User: Here are a target, a RagB/SusD family nutrient uptake outer membrane protein from Prevotella sp., and an 83-residue minibinder. How does the starting design sit?

Target: MYSAIKDYNIFISSAQNYGNANADSKADADLYAGEALCFRAYSYMELVRHFAKAYNAATASSDLGVPLVIAYNQLEKPHRATVAKVYEQIKADLDQAASLGIADKKGKLRSELVTADVLNMLYARYYLDTKNNEKAAEYAEKVINSEAEYVVSSNADYK

Starting binder: MTNSERWQAGFIQFLPNLFKAAQVYADLKESGIPMTEDERNGFNLVRATAFTTLRFLKLLIKDGLKQFKPYKEEVEEYLEKLA

The two are predicted to dock like this:
């Protein structure tokens, strides 16, 4: 799992650096960085679910979570962050992915790509894990309402 | 070293792992071997990661970055295989 996270860190940095230096390709590069942020958020949700206590609002700030490795080429494994800090990082990754264009990326023609539906599913998991059942249901409903228009896409839909 | 040179060097070091992961997924998809739910979830993440990375690499090649041009045929091959 941490090997994949290190690859996501390299990719996110690479895509954002390229987009910031290349205005004509920034929109596409930002979307690819946003996709990788979704992968990192998913990976940390899996890690914290398997290796730490379930989120509890009264104790999450002191319960030990998992180490956070989010910098490019980070060689040292830090001490375990708290459960609260891990979920804060997960939320920050999802919010950044949304702002990079994933929130508006349609999934009707691309069932295998990271789209707004994938982002909304990750938000639903995040809110379920953090015990906000109202928000979890809200995001799950967004995905359910869009699924009837879902279409498996061909390679021709790729950028 | 500029930021552009730094990220490009790091990204090039990453590419062998990308193509290896893409080939593993393509071989398993072609094999038709049934997967458990956990295996499917893991392979979906590998596929999605490779897909995103190949599309970024395709953008770099289209934009004329010479150090990535030698990968053009591999990128096109694996985008098709992962579809």
């Amino acid at each position: 799992m941490y090997s994949a996270i290190k690859d996501y860190n390299i990719f996110i940095s690479s895509a954002q650096n390229y987009g910031n230096a290349n205005a004509d390709s920034k929109a596409d590069a930002d979307l690819y960085a946003g996709e990788a942020l979704c992968f990192r958020a998913y990976s940390y949700m899996e890690l914290v679910r398997h290796f730490a206590k379930a989120y509890n609002a009264a104790t999450a700030s002191s319960d030990l979570g998992v180490p956070l490795v989010i910098a490019y080429n980070q060689l040292e494994k830090p001490h375990r962050a708290t459960v609260a800090k891990v979920y804060e990082q997960i939320k920050a990754d999802l919010d950044q992915a949304a702002s990079l264009g994933i929130a508006d990326k349609k999934g009707k023609l691309r069932s295998e790509l990271v789209t707004a539906d994938v982002l909304n599913m990750l938000y639903a998991r995040y809110y379920l894990d953090t015990k906000n059942n109202e928000k979890a249901a809200e995001y799950a409903e967004k995905v359910i309402n869009s699924e009837a228009e879902y279409v498996v896409s061909s390679n021709a839909d790729y950028k | 070293m500029t930021n552009s040179e730094r990220w490009q060097a790091g990204f090039i070091q990453f590419l062998p792992n990308l193509f290896k992961a893409a080939q593993v997924y393509a071989d398993l998809k072609e094999s038709g071997i049934p997967m458990t739910e956990d295996e499917r979830n893991g392979f979906n993440l590998v596929r999605a990661t490779a897909f995103t990375t190949l599309r970024f690499l395709k953008l770099l090649i289209k934009d004329g970055l010479k150090q990535f041009k030698p990968y053009k045929e591999e990128v096109e091959e694996y985008l098709e295989k992962l579809a």

Advisor: The structures here are computed rather than measured, as is every gain or loss in binding. The binder's second helix runs across target helices rich in aromatic residues, including Tyr8, Phe11, Tyr18, Tyr32 and Phe39, and reaches a target loop at Glu112 and Leu113. Its first helix lies alongside, near target Asp7 through Tyr18. Each round mutates the binder and is compared with the reference, the best design so far.

User: The first round is Leu60Tyr. This second-helix leucine rests against target Tyr18. What happens to binding?

Advisor: It likely drops sharply, and the variant has no reliable modelled pose. A bulkier, more polar ring may not fit beside target Tyr18.

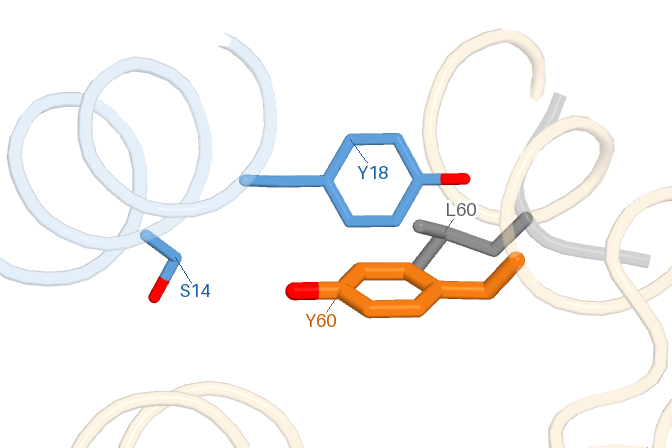
Leu60Tyr with target Ser14 and Tyr18; in the close-ups, the old side chain is gray, the new one orange and the target's residues blue. The close-ups each come from a single predicted structure, whose polar contacts are dashed; the text counts only contacts that most of the models share.

User: Asp63, at the end of that helix, hydrogen-bonds to target Tyr18 and Ser25. Does Asp63Thr disrupt the association?

Advisor: Yes, it is predicted to weaken it. Threonine keeps the bond to target Tyr18 but loses the one to Ser25. A carboxylate, with its two oxygens, probably bridges these hydroxyls better.

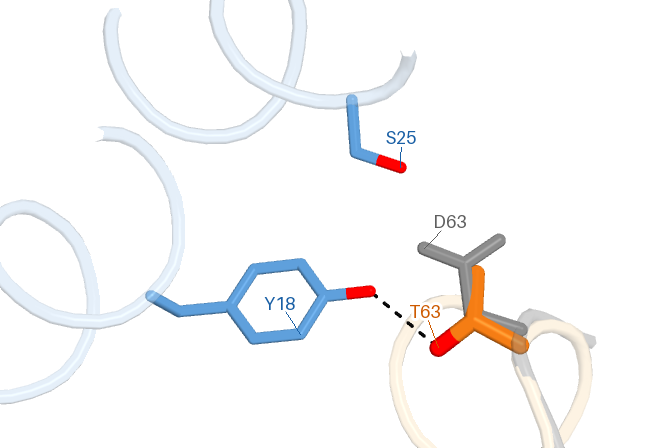
Asp63Thr with target Tyr18 and Ser25.

User: Phe51 touches target Glu112 and Leu113, while Phe56 nestles among target Phe11, Ser14, Ala15, Tyr18 and Tyr32. Would Phe51Glu/Phe56Lys bind any differently from the reference?

Advisor: Yes, far more weakly in the prediction, with no dependable pose. Lysine would bring charge into a largely nonpolar pocket, and glutamate would face target Glu112. Either could be responsible.

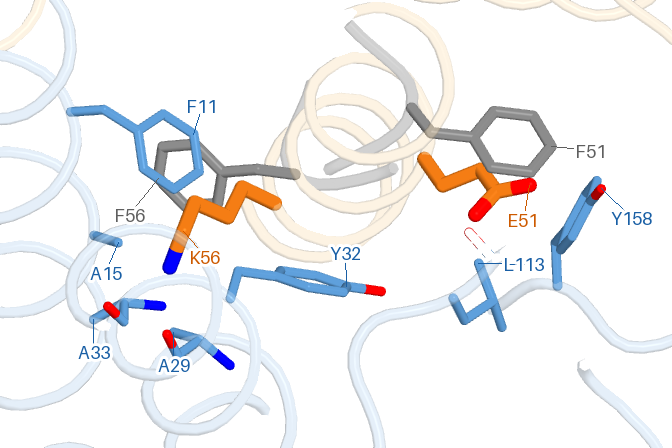
Phe51Glu/Phe56Lys laid onto the reference pose, with target residues including Phe11, Tyr32, Glu112 and Leu113.

User: What happens with Phe56Ile alone, in that same aromatic pocket?

Advisor: Predicted binding falls steeply, and the binder cannot be placed with confidence. Hydrophobicity alone seems insufficient: a short, branched side chain probably cannot span the pocket as the flat ring does.

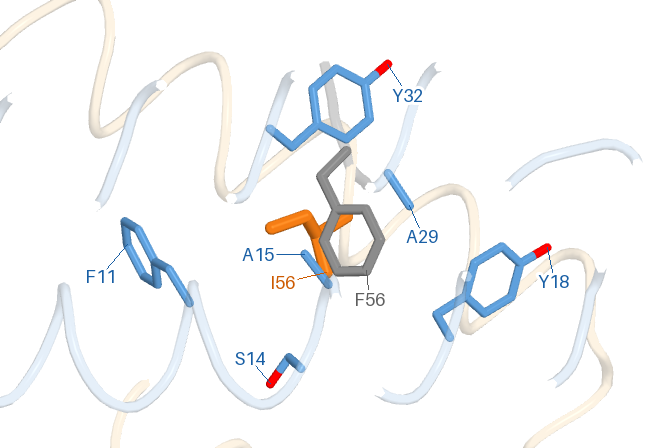
Phe56Ile with target Phe11, Ser14, Ala15, Tyr18, Ala29 and Tyr32.

User: Trp7 in the first helix lies against target Ser14, Asn17 and Tyr18, and Leu59 in the second against target Ser25 and Tyr32. Does Trp7Phe/Leu59Asn disrupt the association?

Advisor: Yes, severely, according to the prediction, and no trustworthy pose emerges. A polar amide may be a poor replacement for leucine against target Tyr32, but its effect can't be separated from that of the smaller ring at position 7.

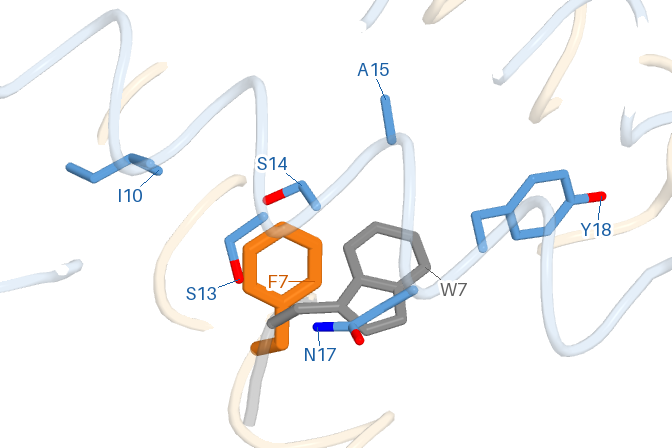
Trp7Phe laid onto the reference pose, with target residues including Ser14, Asn17 and Tyr18.

User: In the second helix, Thr49 hydrogen-bonds to target Tyr8 and touches Phe39. Arg55 lies along target Tyr32 and forms a salt bridge with Glu35, close to the like-charged Lys105. Would Thr49Leu/Arg55Phe bind differently?

Advisor: Yes, it is expected to bind much more weakly. Leu49 still touches target Tyr8 and Phe39, and Phe55 meets target Tyr32 and Leu113, but the hydrogen bond and salt bridge are gone. Binder Leu45 and Thr52 also lose contact with target Phe39. Nonpolar contact apparently cannot replace those polar links, though the share of each mutation is unknown.

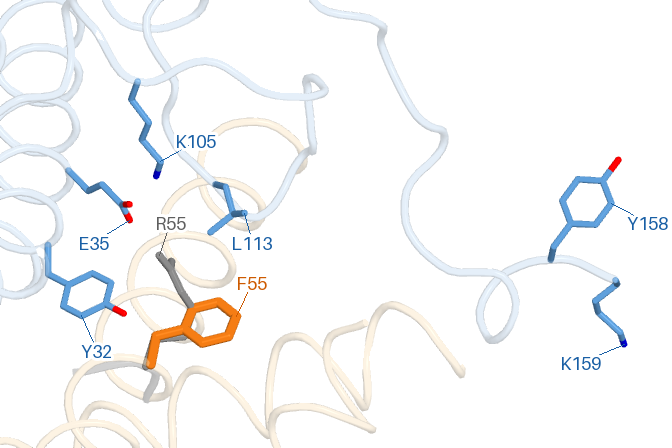
Arg55Phe with target residues including Tyr32, Glu35, Lys105 and Leu113.

User: Arg47 in the second helix touches target Glu112, and Phe56 fills the aromatic pocket. What happens with Arg47Gly/Phe56Ile?

Advisor: Binding likely goes far down, with no credible pose. Glycine can destabilize a helix, but Phe56Ile already causes a large predicted loss alone, so this says little about position 47.

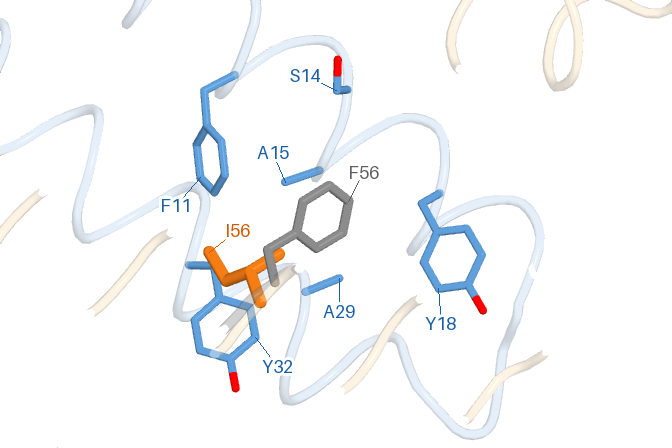
Phe56Ile laid onto the reference pose, with target residues including Phe11, Tyr18 and Tyr32.

User: Leu59 contacts target Ser25 and Tyr32, while Ala83, at the binder's tail, has no steady partner. Does Leu59Val/Ala83Lys disrupt the association?

Advisor: Yes, the modelled association weakens. Val59 only grazes target Tyr18, Ser25, Asp28 and Tyr32, and Lys83 makes no lasting contact. Valine's shorter reach is the likelier cause, though it isn't tested alone.

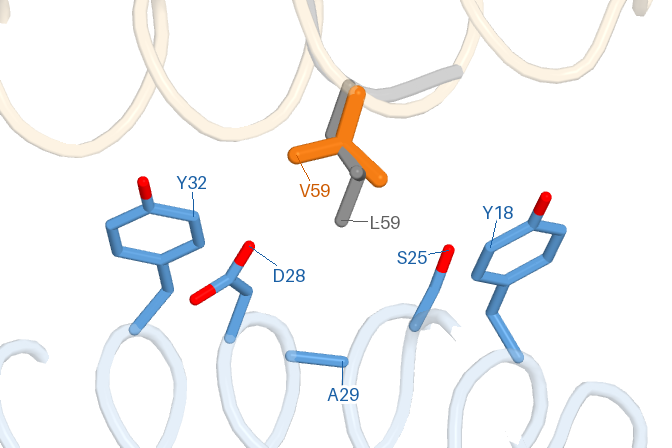
Leu59Val with target Tyr18, Ser25, Asp28, Ala29 and Tyr32.

User: Thr53, midway along the second helix, sits against target Phe11. Would Thr53Ile bind differently?

Advisor: Yes, more strongly in the prediction, so it becomes the reference. Ile53 still meets target Phe11, and trading a hydroxyl for more hydrocarbon plausibly suits that ring. Elsewhere, binder Leu59 gains target Ala29, while binder Trp7, Phe11 and Phe56 lose contact with target Asn17, Phe11 and Ser14, respectively.

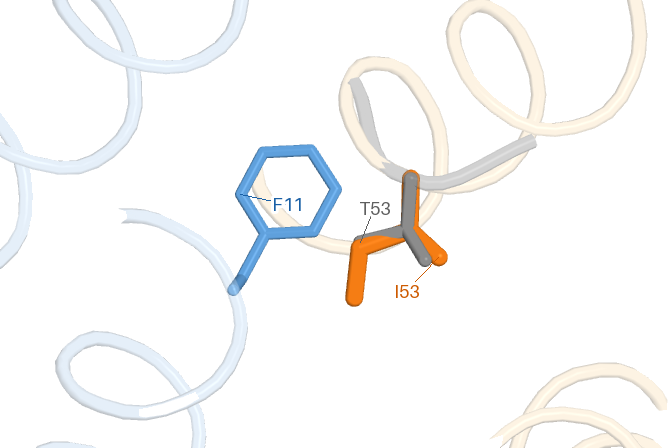
Thr53Ile with target Phe11.

User: Gly10 in the first helix has no steady target contact, and Phe51 touches target Glu112 and Leu113. What happens with Gly10Glu/Phe51His?

Advisor: Binding likely goes down. Glu10 gains a hydrogen bond to target Tyr72, but His51 has no stable partner, and binder Asn44, Arg47 and Ala48 lose their contacts with target Ser111 and Glu112. The pair may loosen the hold on that loop, but neither mutation can be singled out.

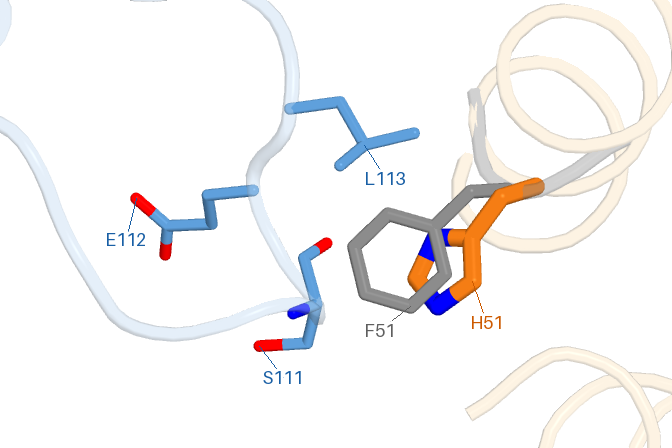
Phe51His with target Ser111, Glu112 and Leu113.

User: Neither Val24 in the first helix nor Glu74 in the third is in steady contact with the target. Does Val24Glu/Glu74Arg disrupt the association?

Advisor: No, association is predicted to improve, and both mutations join Thr53Ile in the reference. Neither new residue engages the target. Binder Asn17 now hydrogen-bonds to target Asp7, and binder Phe11 regains target Phe11, while some contacts with the target's Ser111 and Glu112 disappear. The effect may be indirect; the contacts don't explain it.

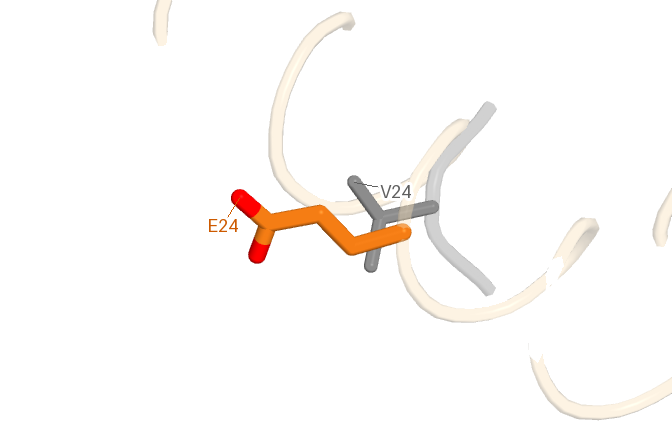
Val24Glu, with the old binder laid onto the new pose and no target residue close enough to draw.

User: Arg55 still pairs with target Glu35 and lies along Tyr32. Would Arg55Ile alone bind differently?

Advisor: Yes, predicted binding is far weaker, and the pose becomes uncertain. This isolates position 55. Arginine probably suits it by offering both a long stem for target Tyr32 and a positive tip for Glu35, despite the nearby Lys105.

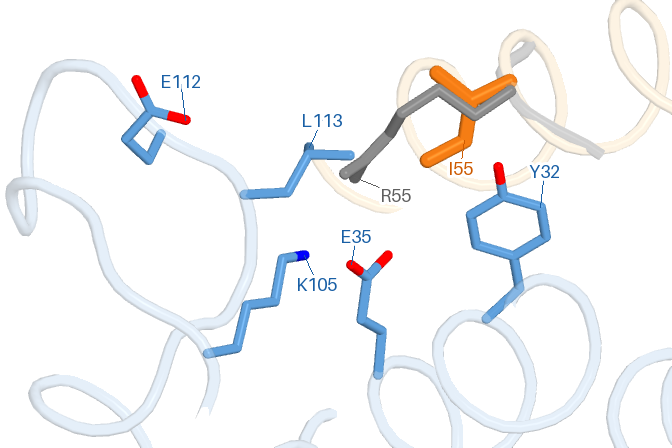
Arg55Ile with target Tyr32, Glu35, Lys105, Glu112 and Leu113.

User: Phe14 in the first helix touches target Asp7, Ile10 and Phe11, and Leu45 in the second touches target Phe39 and Tyr42. What happens with Phe14Tyr/Leu45Tyr?

Advisor: Binding likely declines. Tyr45 keeps the leucine's partners, but Tyr14 retains only target Ile10. The added hydroxyls may suit these sites poorly, though this round can't tell the two apart.

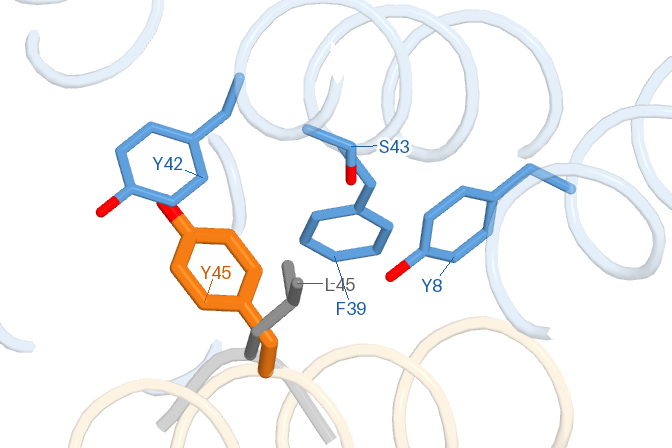
Leu45Tyr with target Tyr8, Phe39, Tyr42 and Ser43.

User: Gly10 now just brushes target Ile10 and Tyr72, and Arg55 contacts target Tyr32 and Glu35. Does Gly10Trp/Arg55Leu disrupt the association?

Advisor: Yes, the computed loss is large. Trp10 settles against target Ile10 and Tyr72, and Leu55 keeps target Tyr32, but the salt bridge is lost. That fits the other replacements of Arg55, although the tryptophan could also contribute.

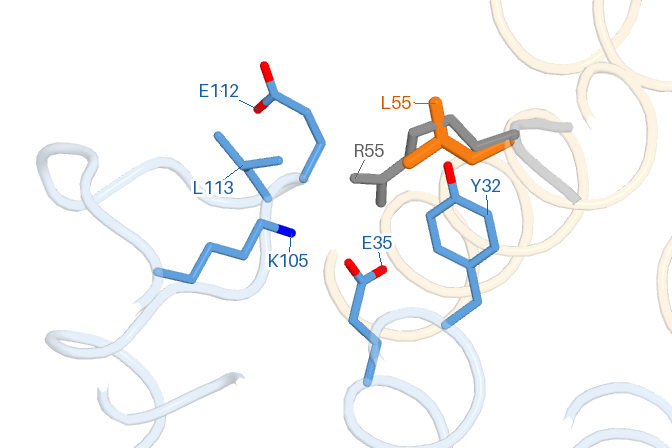
Arg55Leu with target Tyr32, Glu35, Lys105, Glu112 and Leu113.

User: Ala48 in the second helix sits against target Phe39, and Phe56 against target Phe11, Ala15, Tyr18 and Tyr32. Would Ala48Lys/Phe56Ile bind differently?

Advisor: Yes, much more weakly by prediction, with no convincing pose. Lysine might crowd target Phe39, but losing the Phe56 ring could account for the whole result.

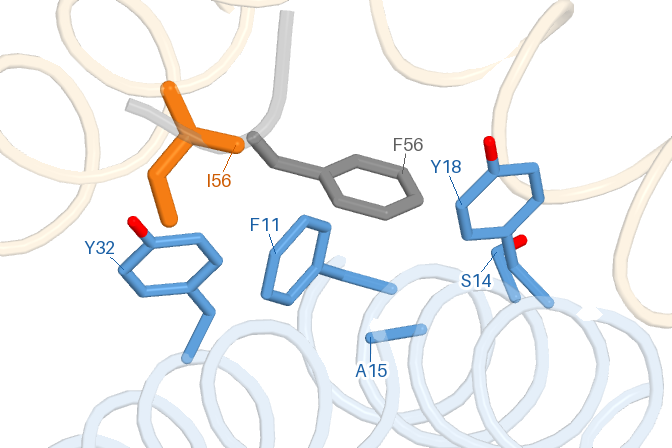
Phe56Ile laid onto the reference pose, with target Phe11, Ser14, Ala15, Tyr18 and Tyr32.

User: What happens with Leu45Tyr alone, where the leucine touches target Phe39 and Tyr42?

Advisor: Binding likely goes down. Tyr45 keeps both partners, reaches target Tyr8, and hydrogen-bonds to target Ser43 and the Phe39 backbone, so the contacts don't explain the loss. Burying a hydroxyl may cost more than those bonds repay. It also means Phe14Tyr need not be the cause of the earlier decline.

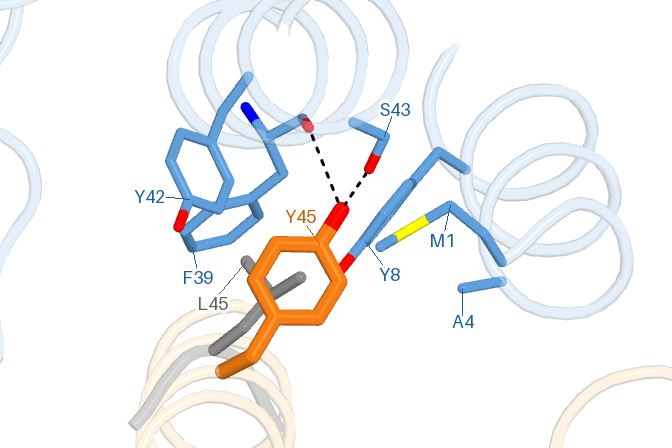
Leu45Tyr with target residues including Tyr8, Phe39, Tyr42 and Ser43.

User: Trp7 now lies against target Ser14 and Tyr18, and Phe51 against target Glu112. Does Trp7Thr/Phe51His disrupt the association?

Advisor: No, it is predicted to strengthen it, and both mutations are kept. Thr7 only skims target Ser14 and Tyr18, while His51 stays against target Glu112. Binder Gln13, Ala48 and Phe56 pick up target Ile10, Glu112 and Ser14, respectively, while binder Phe11 and Leu59 lose target Phe11 and Tyr18. Removing tryptophan's bulk may let the helices settle differently, and histidine may suit an acidic neighbour. Neither earns the credit alone, and Phe51His also appears in a pair with weaker predicted binding.

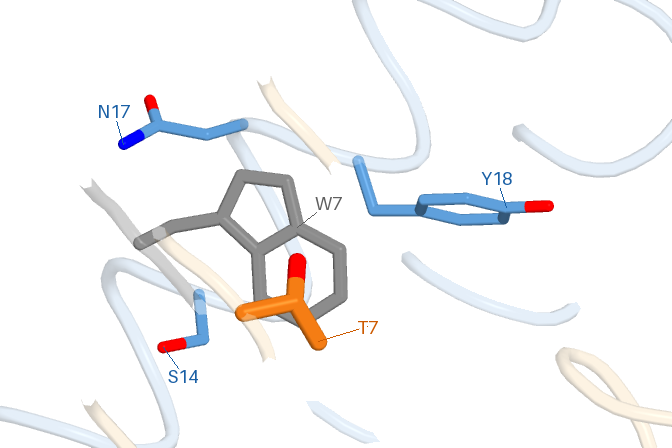
Trp7Thr with target Ser14, Asn17 and Tyr18.

User: Which design comes out best overall?

Advisor: The one carrying Trp7Thr/Val24Glu/Phe51His/Thr53Ile/Glu74Arg. It is predicted to bind far better than the start, with a confidently modelled interface.

Final binder: MTNSERTQAGFIQFLPNLFKAAQEYADLKESGIPMTEDERNGFNLVRATAHTILRFLKLLIKDGLKQFKPYKERVEEYLEKLA

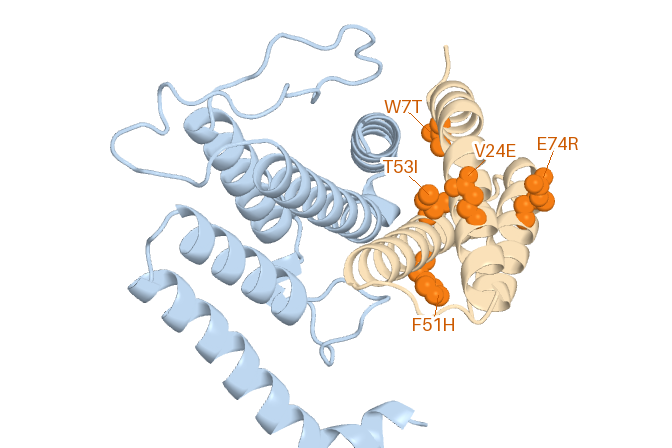
The whole final complex, with the target pale blue, the binder pale orange and the side chains that differ from the start as orange spheres.

User: So what does this target want from a binder?

Advisor: The predictions favor a helix with well-fitted nonpolar side chains and specific polar anchors. Single mutations give the clearest evidence. They support Phe56 in the pocket between target Phe11, Tyr18 and Tyr32, nonpolar Ile53 against target Phe11, and Arg55 paired with target Glu35. They also favor Asp63 bridging target Tyr18 and Ser25, and leucine over tyrosine at binder positions 45 and 60.

Paired mutations suggest, less firmly, keeping Leu59 for its reach to target Tyr32 and Thr49 for its bond to target Tyr8. Binder Thr52 hydrogen-bonds to target Glu35 but is never varied. The final design does without large hydrophobic rings at binder positions 7 and 51, and positions away from the interface can matter too.

The predictions argue against removing the ring at 56, making 55 nonpolar, shortening 59, or adding bulk simply to collect contacts.